Target, peptidase C13 from Rhodanobacteraceae: MPNLLALALLMAPGAAAAPAEDFHDRIVQGRLAEAAATGAPYQKALWAKIGDPMTDALKGCIAHHRNVDKSPFTLVADVQADGHPVRVDVQPATVLATCLAGQFAGWTLPAPPKDPKPYPIEIDVSITH

Starting design, an 87-residue minibinder: MSLEEFVKELESIAERLEEKNLDRLRVETDFGEVDVYPNASGKTYVFIVRFKNGKTIFINLFEFEGEPILMQSTGDLEEVLEEIEEQ

Modelled complex:
């Protein structure tokens, strides 16, 4: 298929900013950013700012969607320099996870470290019994 | 240790913080060092857990309708808990 070669040229490595990596790759990128020297200070600022909004959002999502699937899920996002999250995605995409992601997309997070740019984060939510 | 056992340990530490009316508490545990403080609202707690295997995980924990809900920024918590048991 000669079209595969042309498609490969359009999918050059630099296009990683445009094409959505698989969800696992986004988790790995968030974990790498967290492990870097700037990660721990950012994580501290992040949770200081969003801990309460996350709590309120989850409570509201559970209350408004009776019998929600409370399975653990992971949220990934890229944080722009002004703190605005973009490319917000969840897996598994349960009603609860999707509800949280919709609210999360409207928040302003702490301004992230300058590198990597855009700044990747991943958040895991677990409900234990 | 199981995730449930881990969460119960964190809840116990948060209760000690509340009972003593502290704004922060640092506790040494069998799995590592735990720092806990309440968020600005006082409704949730942030834990900084420095596991014995060298990993540090930030955990936000709250309770809703009798169920603990745990949020963290490192998705390997259960893997880390299993690794600590092997050490």
């Amino acid at each position: 298929m000669p079209n595969l070669l042309a498609l490969a040229l359009l999918m050059a490595p630099g296009a990683a900013a445009a094409p959505a990596e698989d969800f696992h790759d986004r988790i790995v990128q968030g974990r790498l950013a967290e492990a870097a020297a700037t990660g721990a200070p950012y994580q501290k600022a992040l949770w200081a700012k969003i801990g309460d909004p996350m709590t309120d959002a989850l409570k509201g999502c559970i209350a408004h969607h009776r019998n929600v699937d409370k399975s653990p899920f992971t949220l990934v996002a890229d944080v722009q320099a002004d703190g605005h999250p973009v490319r917000v995605d969840v897996q598994p995409a349960t009603v609860l996870a999707t509800c949280l992601a919709g609210q999360f997309a409207g928040w302003t997070l702490p301004a992230p470290p300058k590198d990597p740019k855009p700044y990747p984060i991943e958040i895991d939510v677990s409900i234990t019994h | 240790m199981s995730l449930e056992e881990f969460v119960k340990e964190l809840e116990s530490i948060a209760e000690r913080l509340e009972e003593k009316n502290l704004d922060r508490l640092r506790v040494e545990t069998d799995f590592g060092e735990v720092d806990v403080y309440p968020n600005a609202s006082g409704k949730t707690y942030v834990f900084i857990v420095r596991f014995k295997n060298g990993k540090t995980i930030f955990i936000n924990l709250f309770e809703f309708e009798g169920e603990p809900i745990l949020m963290q920024s490192t998705g390997d918590l259960e893997e880390v808990l299993e690794e600590i048991e092997e050490q």

The site combined a target strand, E122 to T128, with a helical surface running from R31 to A63 and the loop residues K70 and H129. The binder's fifth strand, residues 67 to 73, paired backbone to backbone with the target strand. Its fourth strand laid F58, N60, F62 and F64 across the helical surface, and its loop at 74 to 76 reached target R31, E34 and E122.

All structures and binding outcomes below came from a predictive model, with nothing measured. Each candidate was made from the working design, meaning the best design up to that point, and compared with it.

## Candidate 1: S73T

S73T, in the fifth strand, left predicted binding essentially unchanged and was not kept. Serine had hydrogen-bonded to target Q43. Threonine retained that bond, added one to target W47 and packed against Q43, W47 and I123. There seemed to be room for its extra methyl group, but the added contacts brought no clear benefit.

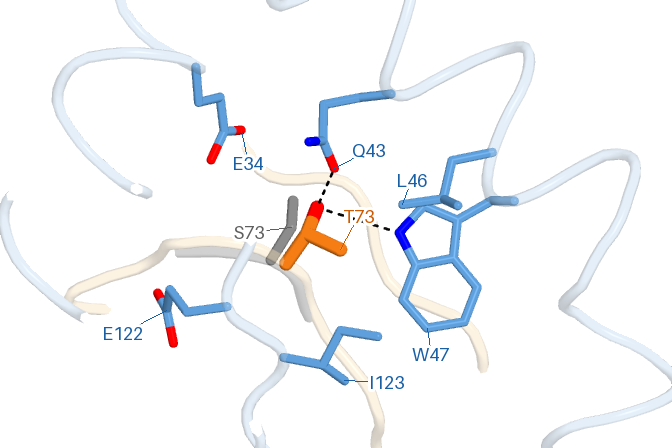
S73T near target Q43, W47 and I123, with the old side chain gray, the new one orange and target residues blue. In every panel, a dashed line is a polar contact in that particular model; the text counts only contacts that most of the models share.

## Candidate 2: T74M

T74M, in the following loop, greatly improved predicted binding. Threonine had touched and hydrogen-bonded to target E34, while the backbone of binder residues 74 and 75 bonded to target E122. With methionine, both E122 bonds disappeared, the backbone bonded to E34, and the residue lay against target E34, A40 and Q43. Either the wider packing or the rearranged backbone bonds could have accounted for the gain. This became the working design.

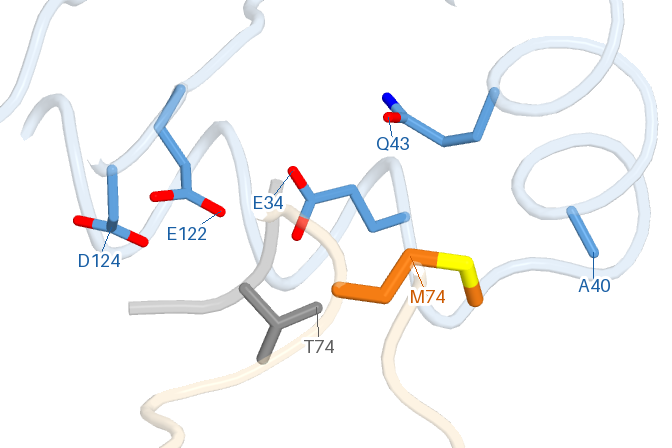
T74M with target E34, A40, Q43 and E122.

## Candidate 3: F62N

F62N, in the fourth strand, was predicted to be very harmful. The phenyl ring had covered target T55, L58 and K59, whereas asparagine reached only T55. Binder I69 also lost contact with target I127. A small polar amide was probably a poor replacement for a ring resting on leucine and the hydrocarbon parts of its neighbors.

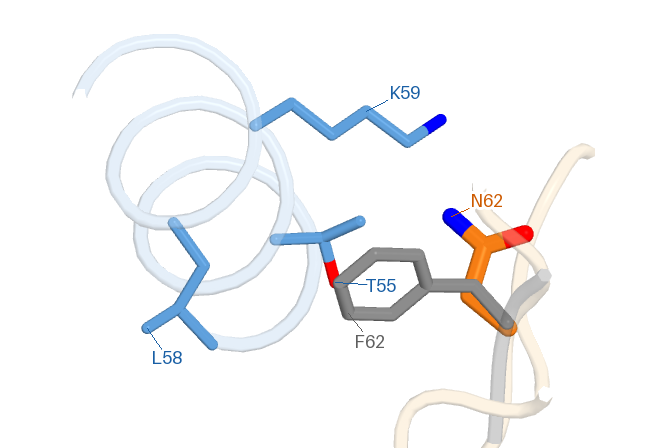
F62N beside target T55, L58 and K59.

## Candidate 4: L70Q and M71Y

Together, L70Q and M71Y made the design far less likely to bind, by the model. In the middle of the fifth strand, L70 had paired with the backbone of target S126, and M71 had nestled against target W47, M54 and L58. The candidate could not be placed reliably, so its contacts were unknown. Rigid, bulky tyrosine may have fitted badly where flexible methionine sat, but neither substitution was tested alone.

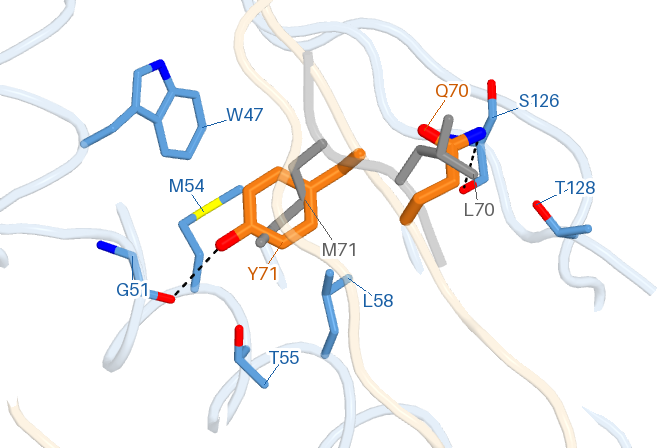
L70Q and M71Y with target W47, M54, L58 and S126.

## Candidate 5: M74H

M74H sharply reduced predicted binding. Histidine still touched target E34 but gave up the backbone bond to it, along with the packing against target A40 and Q43. The backbone at binder positions 74 and 75 bonded to target E122 again, as in the starting design, which suggested that this loop arrangement was the less favorable one.

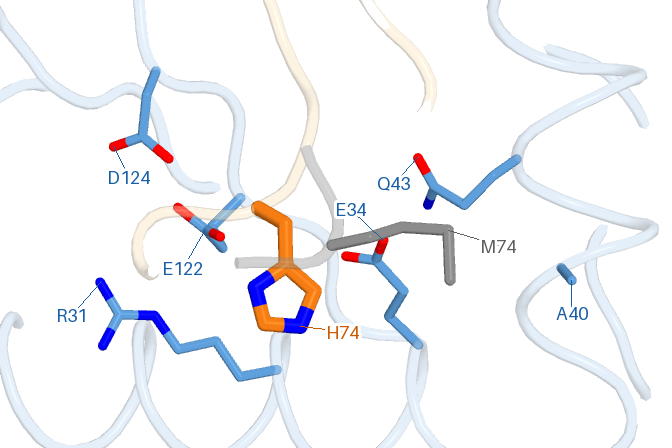
M74H among target E34, A40, Q43 and E122.

## Candidate 6: D76E

The loop substitution D76E was far inferior by the score. Aspartate had only grazed target R31, while the longer glutamate lay against it and formed a salt bridge. Elsewhere, binder K43 lost its salt bridge to target D56, and binder M74 lost contact with target A40. Reaching R31 may have shifted the binder, though the contacts did not clearly explain so large a drop.

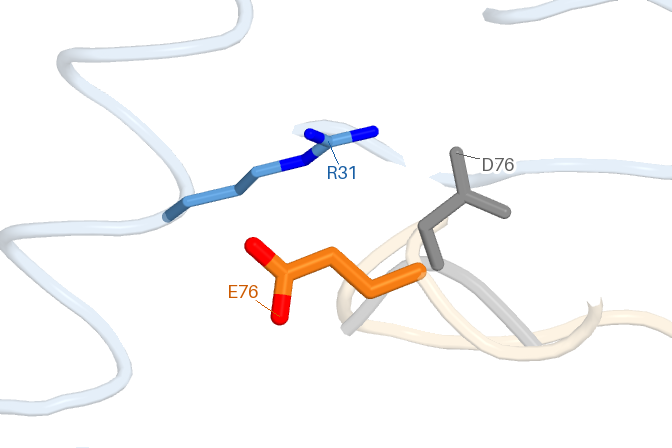
D76E next to target R31.

## Candidate 7: N39Q

N39Q, in another binder loop, was predicted to weaken binding. Asparagine had hydrogen-bonded to target D52. Glutamine, one methylene longer, bonded instead to the backbone of target A48 and rested against G51 and D52. The shorter amide may have been better placed for the carboxylate, and N39 stayed.

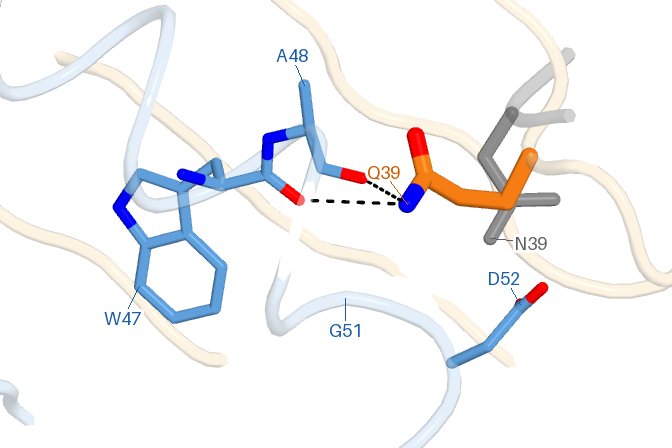
N39Q with target A48, G51 and D52.

## Candidate 8: S73I

Predicted binding fell steeply with S73I. In the working design, serine hydrogen-bonded to both target Q43 and W47. Isoleucine packed against target Q43, L46 and W47 but could make neither bond. Since the similarly branched threonine had been tolerated earlier, the missing hydroxyl was a likely cause, perhaps along with the extra bulk.

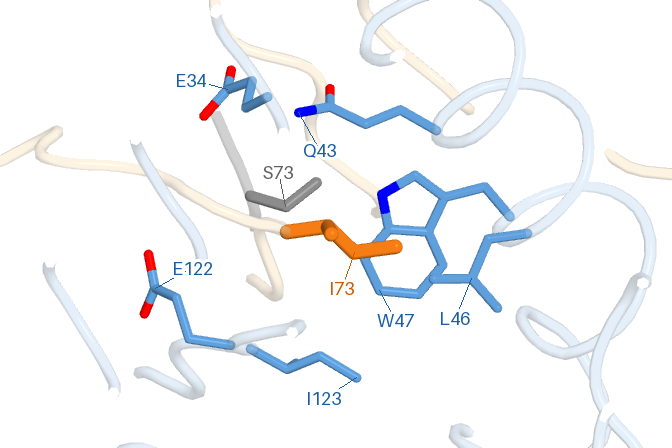
S73I beside target Q43, L46 and W47.

## Candidate 9: G75I

By the model, G75I left the design much less likely to bind. This loop glycine had sat just within reach of target R31, E34, E122 and D124. No dependable arrangement of the complex emerged with isoleucine. A branched hydrophobic side chain may have crowded this charged corner or prevented a backbone turn that glycine allowed.

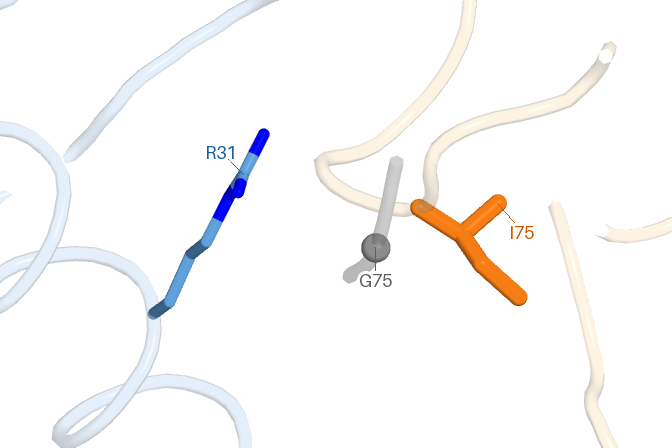
G75I with target R31.

## Candidate 10: F64V and Q72D

Combining F64V in the fourth strand with Q72D in the fifth was predicted to weaken binding greatly. Valine still touched target K59 and I62, as phenylalanine had. Aspartate preserved glutamine's backbone pairing with target D124 but put a negative charge beside that carboxylate. Both charge repulsion and the smaller hydrophobic side chain could have contributed.

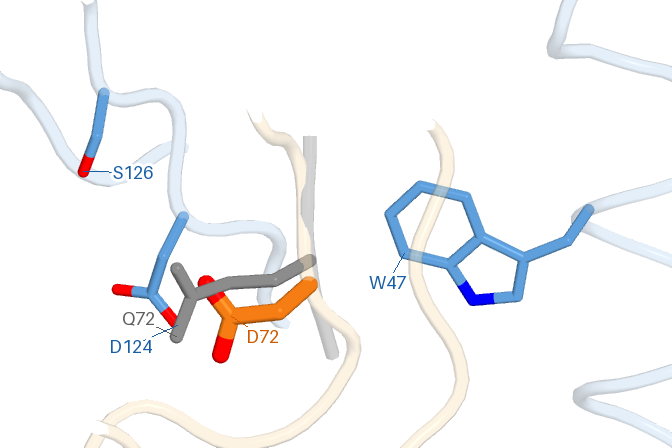
Q72D near target W47, D124 and S126.

## Candidate 11: Q72N

Q72N was predicted to be helpful and joined T74M in the working design. Glutamine had leaned on target D124, whereas asparagine made a hydrogen bond to it in addition to the existing backbone pairing. Binder K43 also gained contact with target D52. The short, neutral amide apparently suited D124 because it could donate a hydrogen bond without bringing a repelling charge.

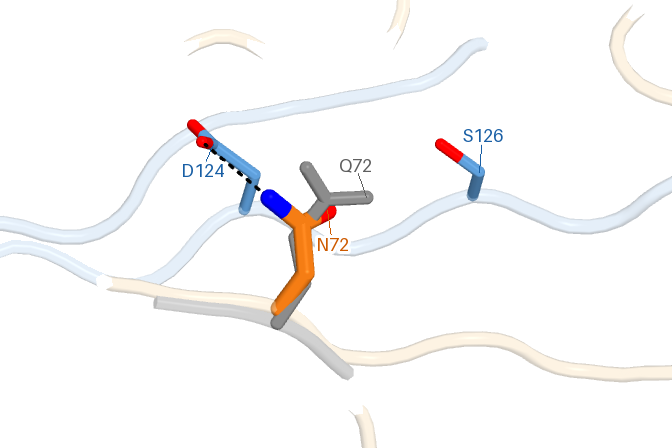
Q72N alongside target D124 and S126.

## Candidate 12: E67Q

E67Q, at the start of the fifth strand, was predicted to be harmless but was not adopted. Glutamate had formed a salt bridge with target K70 and contacted I127 and H129. Glutamine hydrogen-bonded to K70 and stayed against I127, while losing the packing and hydrogen bond with H129. A neutral polar partner seemed sufficient for the target lysine.

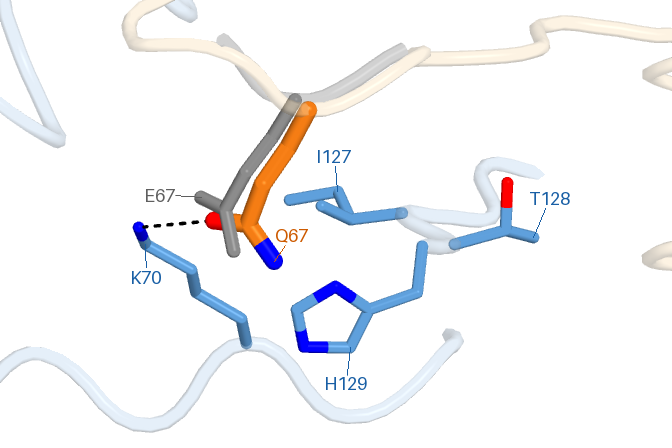
E67Q with target K70, I127 and H129.

## Candidate 13: P68V

With P68V, predicted binding was about the same, and the working design stood. Proline and valine both paired with target T128 through the backbone, while binder V7 replaced L3 in packing against that threonine. A bond between main-chain atoms plausibly made this strand position tolerant of different side chains.

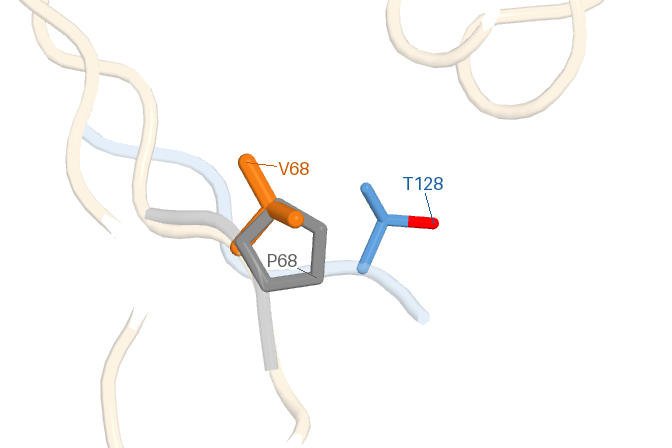
P68V next to target T128.

## Candidate 14: F64I and L70M

The pair F64I and L70M strongly reduced predicted binding. Isoleucine kept the contacts with target K59 and I62 and added L58, and methionine preserved the backbone pairing with target S126. However, binder F62 lost contact with target K59, and the bonds around target D52 rearranged. These changes offered no clear explanation, and the loss could not be assigned to either substitution.

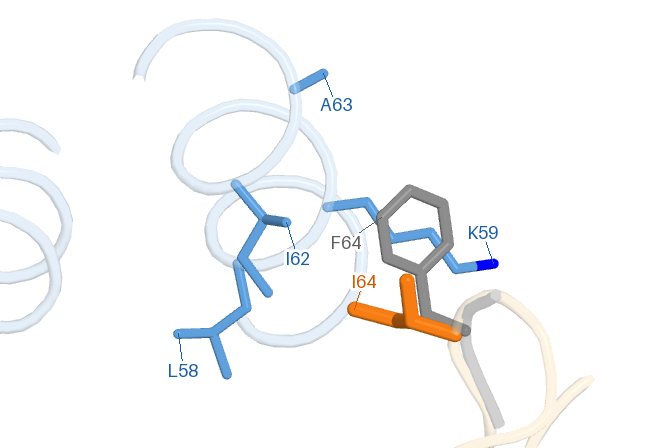
F64I beside target L58, K59 and I62.

## Candidate 15: V46N and P68S

V46N with P68S was superior by the score, and both were carried forward. In the third strand, V46 had made no consistent target contact, and asparagine only brushed target W47 and A48. Serine kept proline's backbone bond to target T128.

More changed nearby: the backbones of binder A40 and S41 bonded to target D52, while binder N39 let go of D52 and binder K43 lost its contacts with target D52 and D56. That resettled loop may have helped, though the share of each substitution remained unknown.

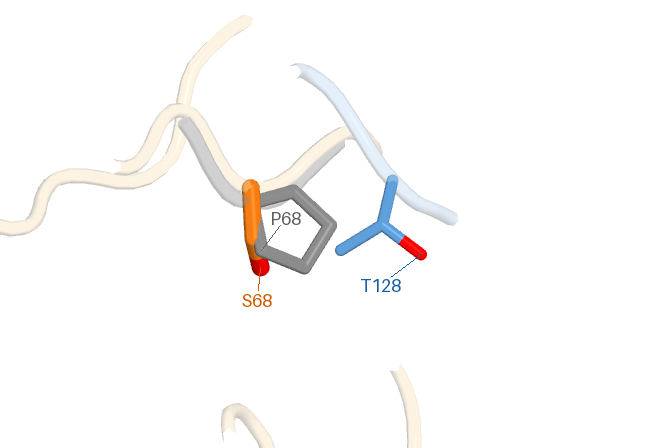
P68S with target T128.

## Candidate 16: F64L and E67K

F64L plus E67K was predicted to be very harmful. Leucine retained the contacts with target K59 and I62. Lysine stayed against target I127 and hydrogen-bonded to H129, but glutamate's salt bridge to target K70 was gone. Placing a positive charge near that lysine was one plausible cost, and losing the aromatic ring was another.

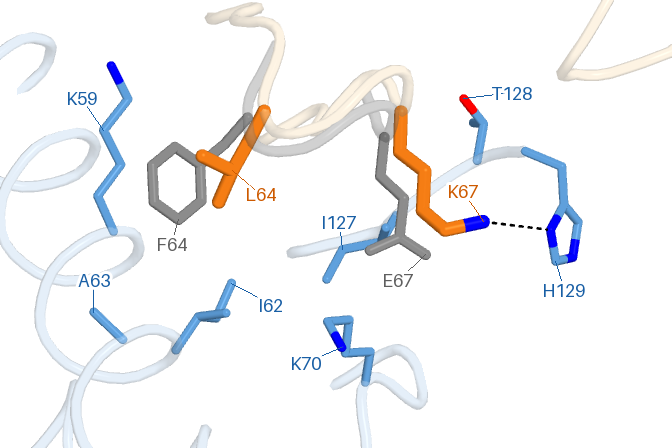
F64L and E67K with target K59, I62, K70, I127 and H129.

## Candidate 17: F64V

On its own, F64V reduced predicted binding. Phenylalanine had spanned target K59 and I62, but valine reached only K59, and binder F58 lost contact with target A40. Every candidate with an aliphatic residue at 64 had fared worse, consistent with the broad ring covering this patch better, although only this one isolated the position.

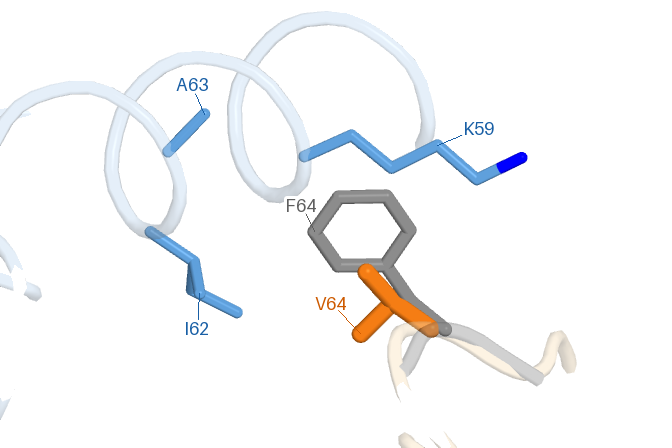
F64V near target K59, I62 and A63.

## Candidate 18: M74G

M74G left predicted binding roughly unchanged, so methionine stayed. Glycine lost the packing against target E34, A40 and Q43 but kept the backbone bond to E34. Methionine and glycine shared that bond, whereas the less favorable threonine and histidine directed their backbones to target E122. Loop geometry therefore seemed to matter more than side-chain packing, though new contacts elsewhere, such as binder I48 with target K44, may have compensated.

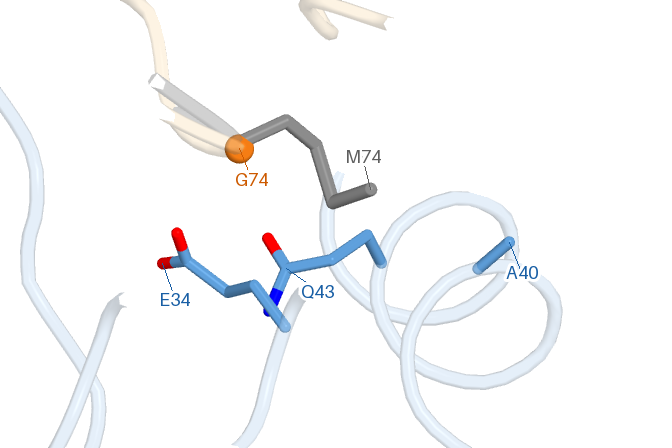
M74G with target E34, A40 and Q43.

## The final design and what the target favored

The best design was candidate 15, carrying V46N, P68S, Q72N and T74M. Its predicted binding was greatly improved over the start, and its interface was modelled with confidence.

Final sequence: MSLEEFVKELESIAERLEEKNLDRLRVETDFGEVDVYPNASGKTYNFIVRFKNGKTIFINLFEFEGESILMNSMGDLEEVLEEIEEQ

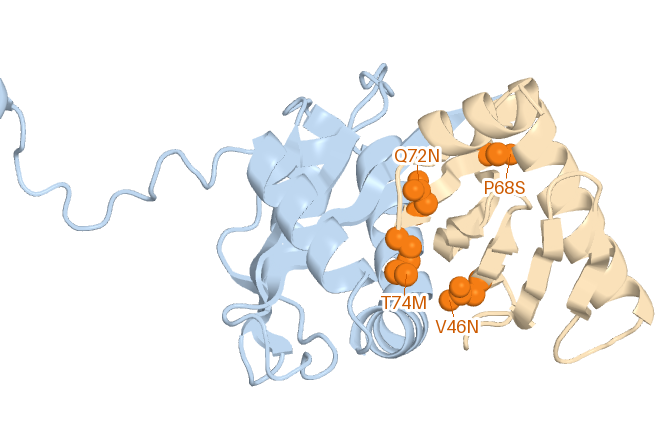
The whole final complex, with the target pale blue, the binder pale orange and side chains that differ from the start as orange spheres.

The predictions favored a binder strand paired with target T128, S126 and D124 through positions 68, 70 and 72, next to large hydrophobic side chains covering the helical surface. Binder F62 and F64 did best as aromatic rings over target T55, L58, K59 and I62. Binder F58 and M71 packed around target W47, though neither was tested alone.

At the polar positions, the model preferred a short neutral amide at 72 for target D124, a small hydroxyl side chain at 73 for target Q43 and W47, and glutamate or glutamine at 67 for target K70. In the loop, it favored methionine or glycine at 74, with the backbone bonded to target E34, followed by G75 and D76.

The predictions argued against removing the rings at 62 and 64, putting bulky hydrophobic residues at 73 or 75, and lengthening the side chains at 39 or 76. On the weaker evidence of paired substitutions, they also discouraged placing like charges beside target D124 or K70.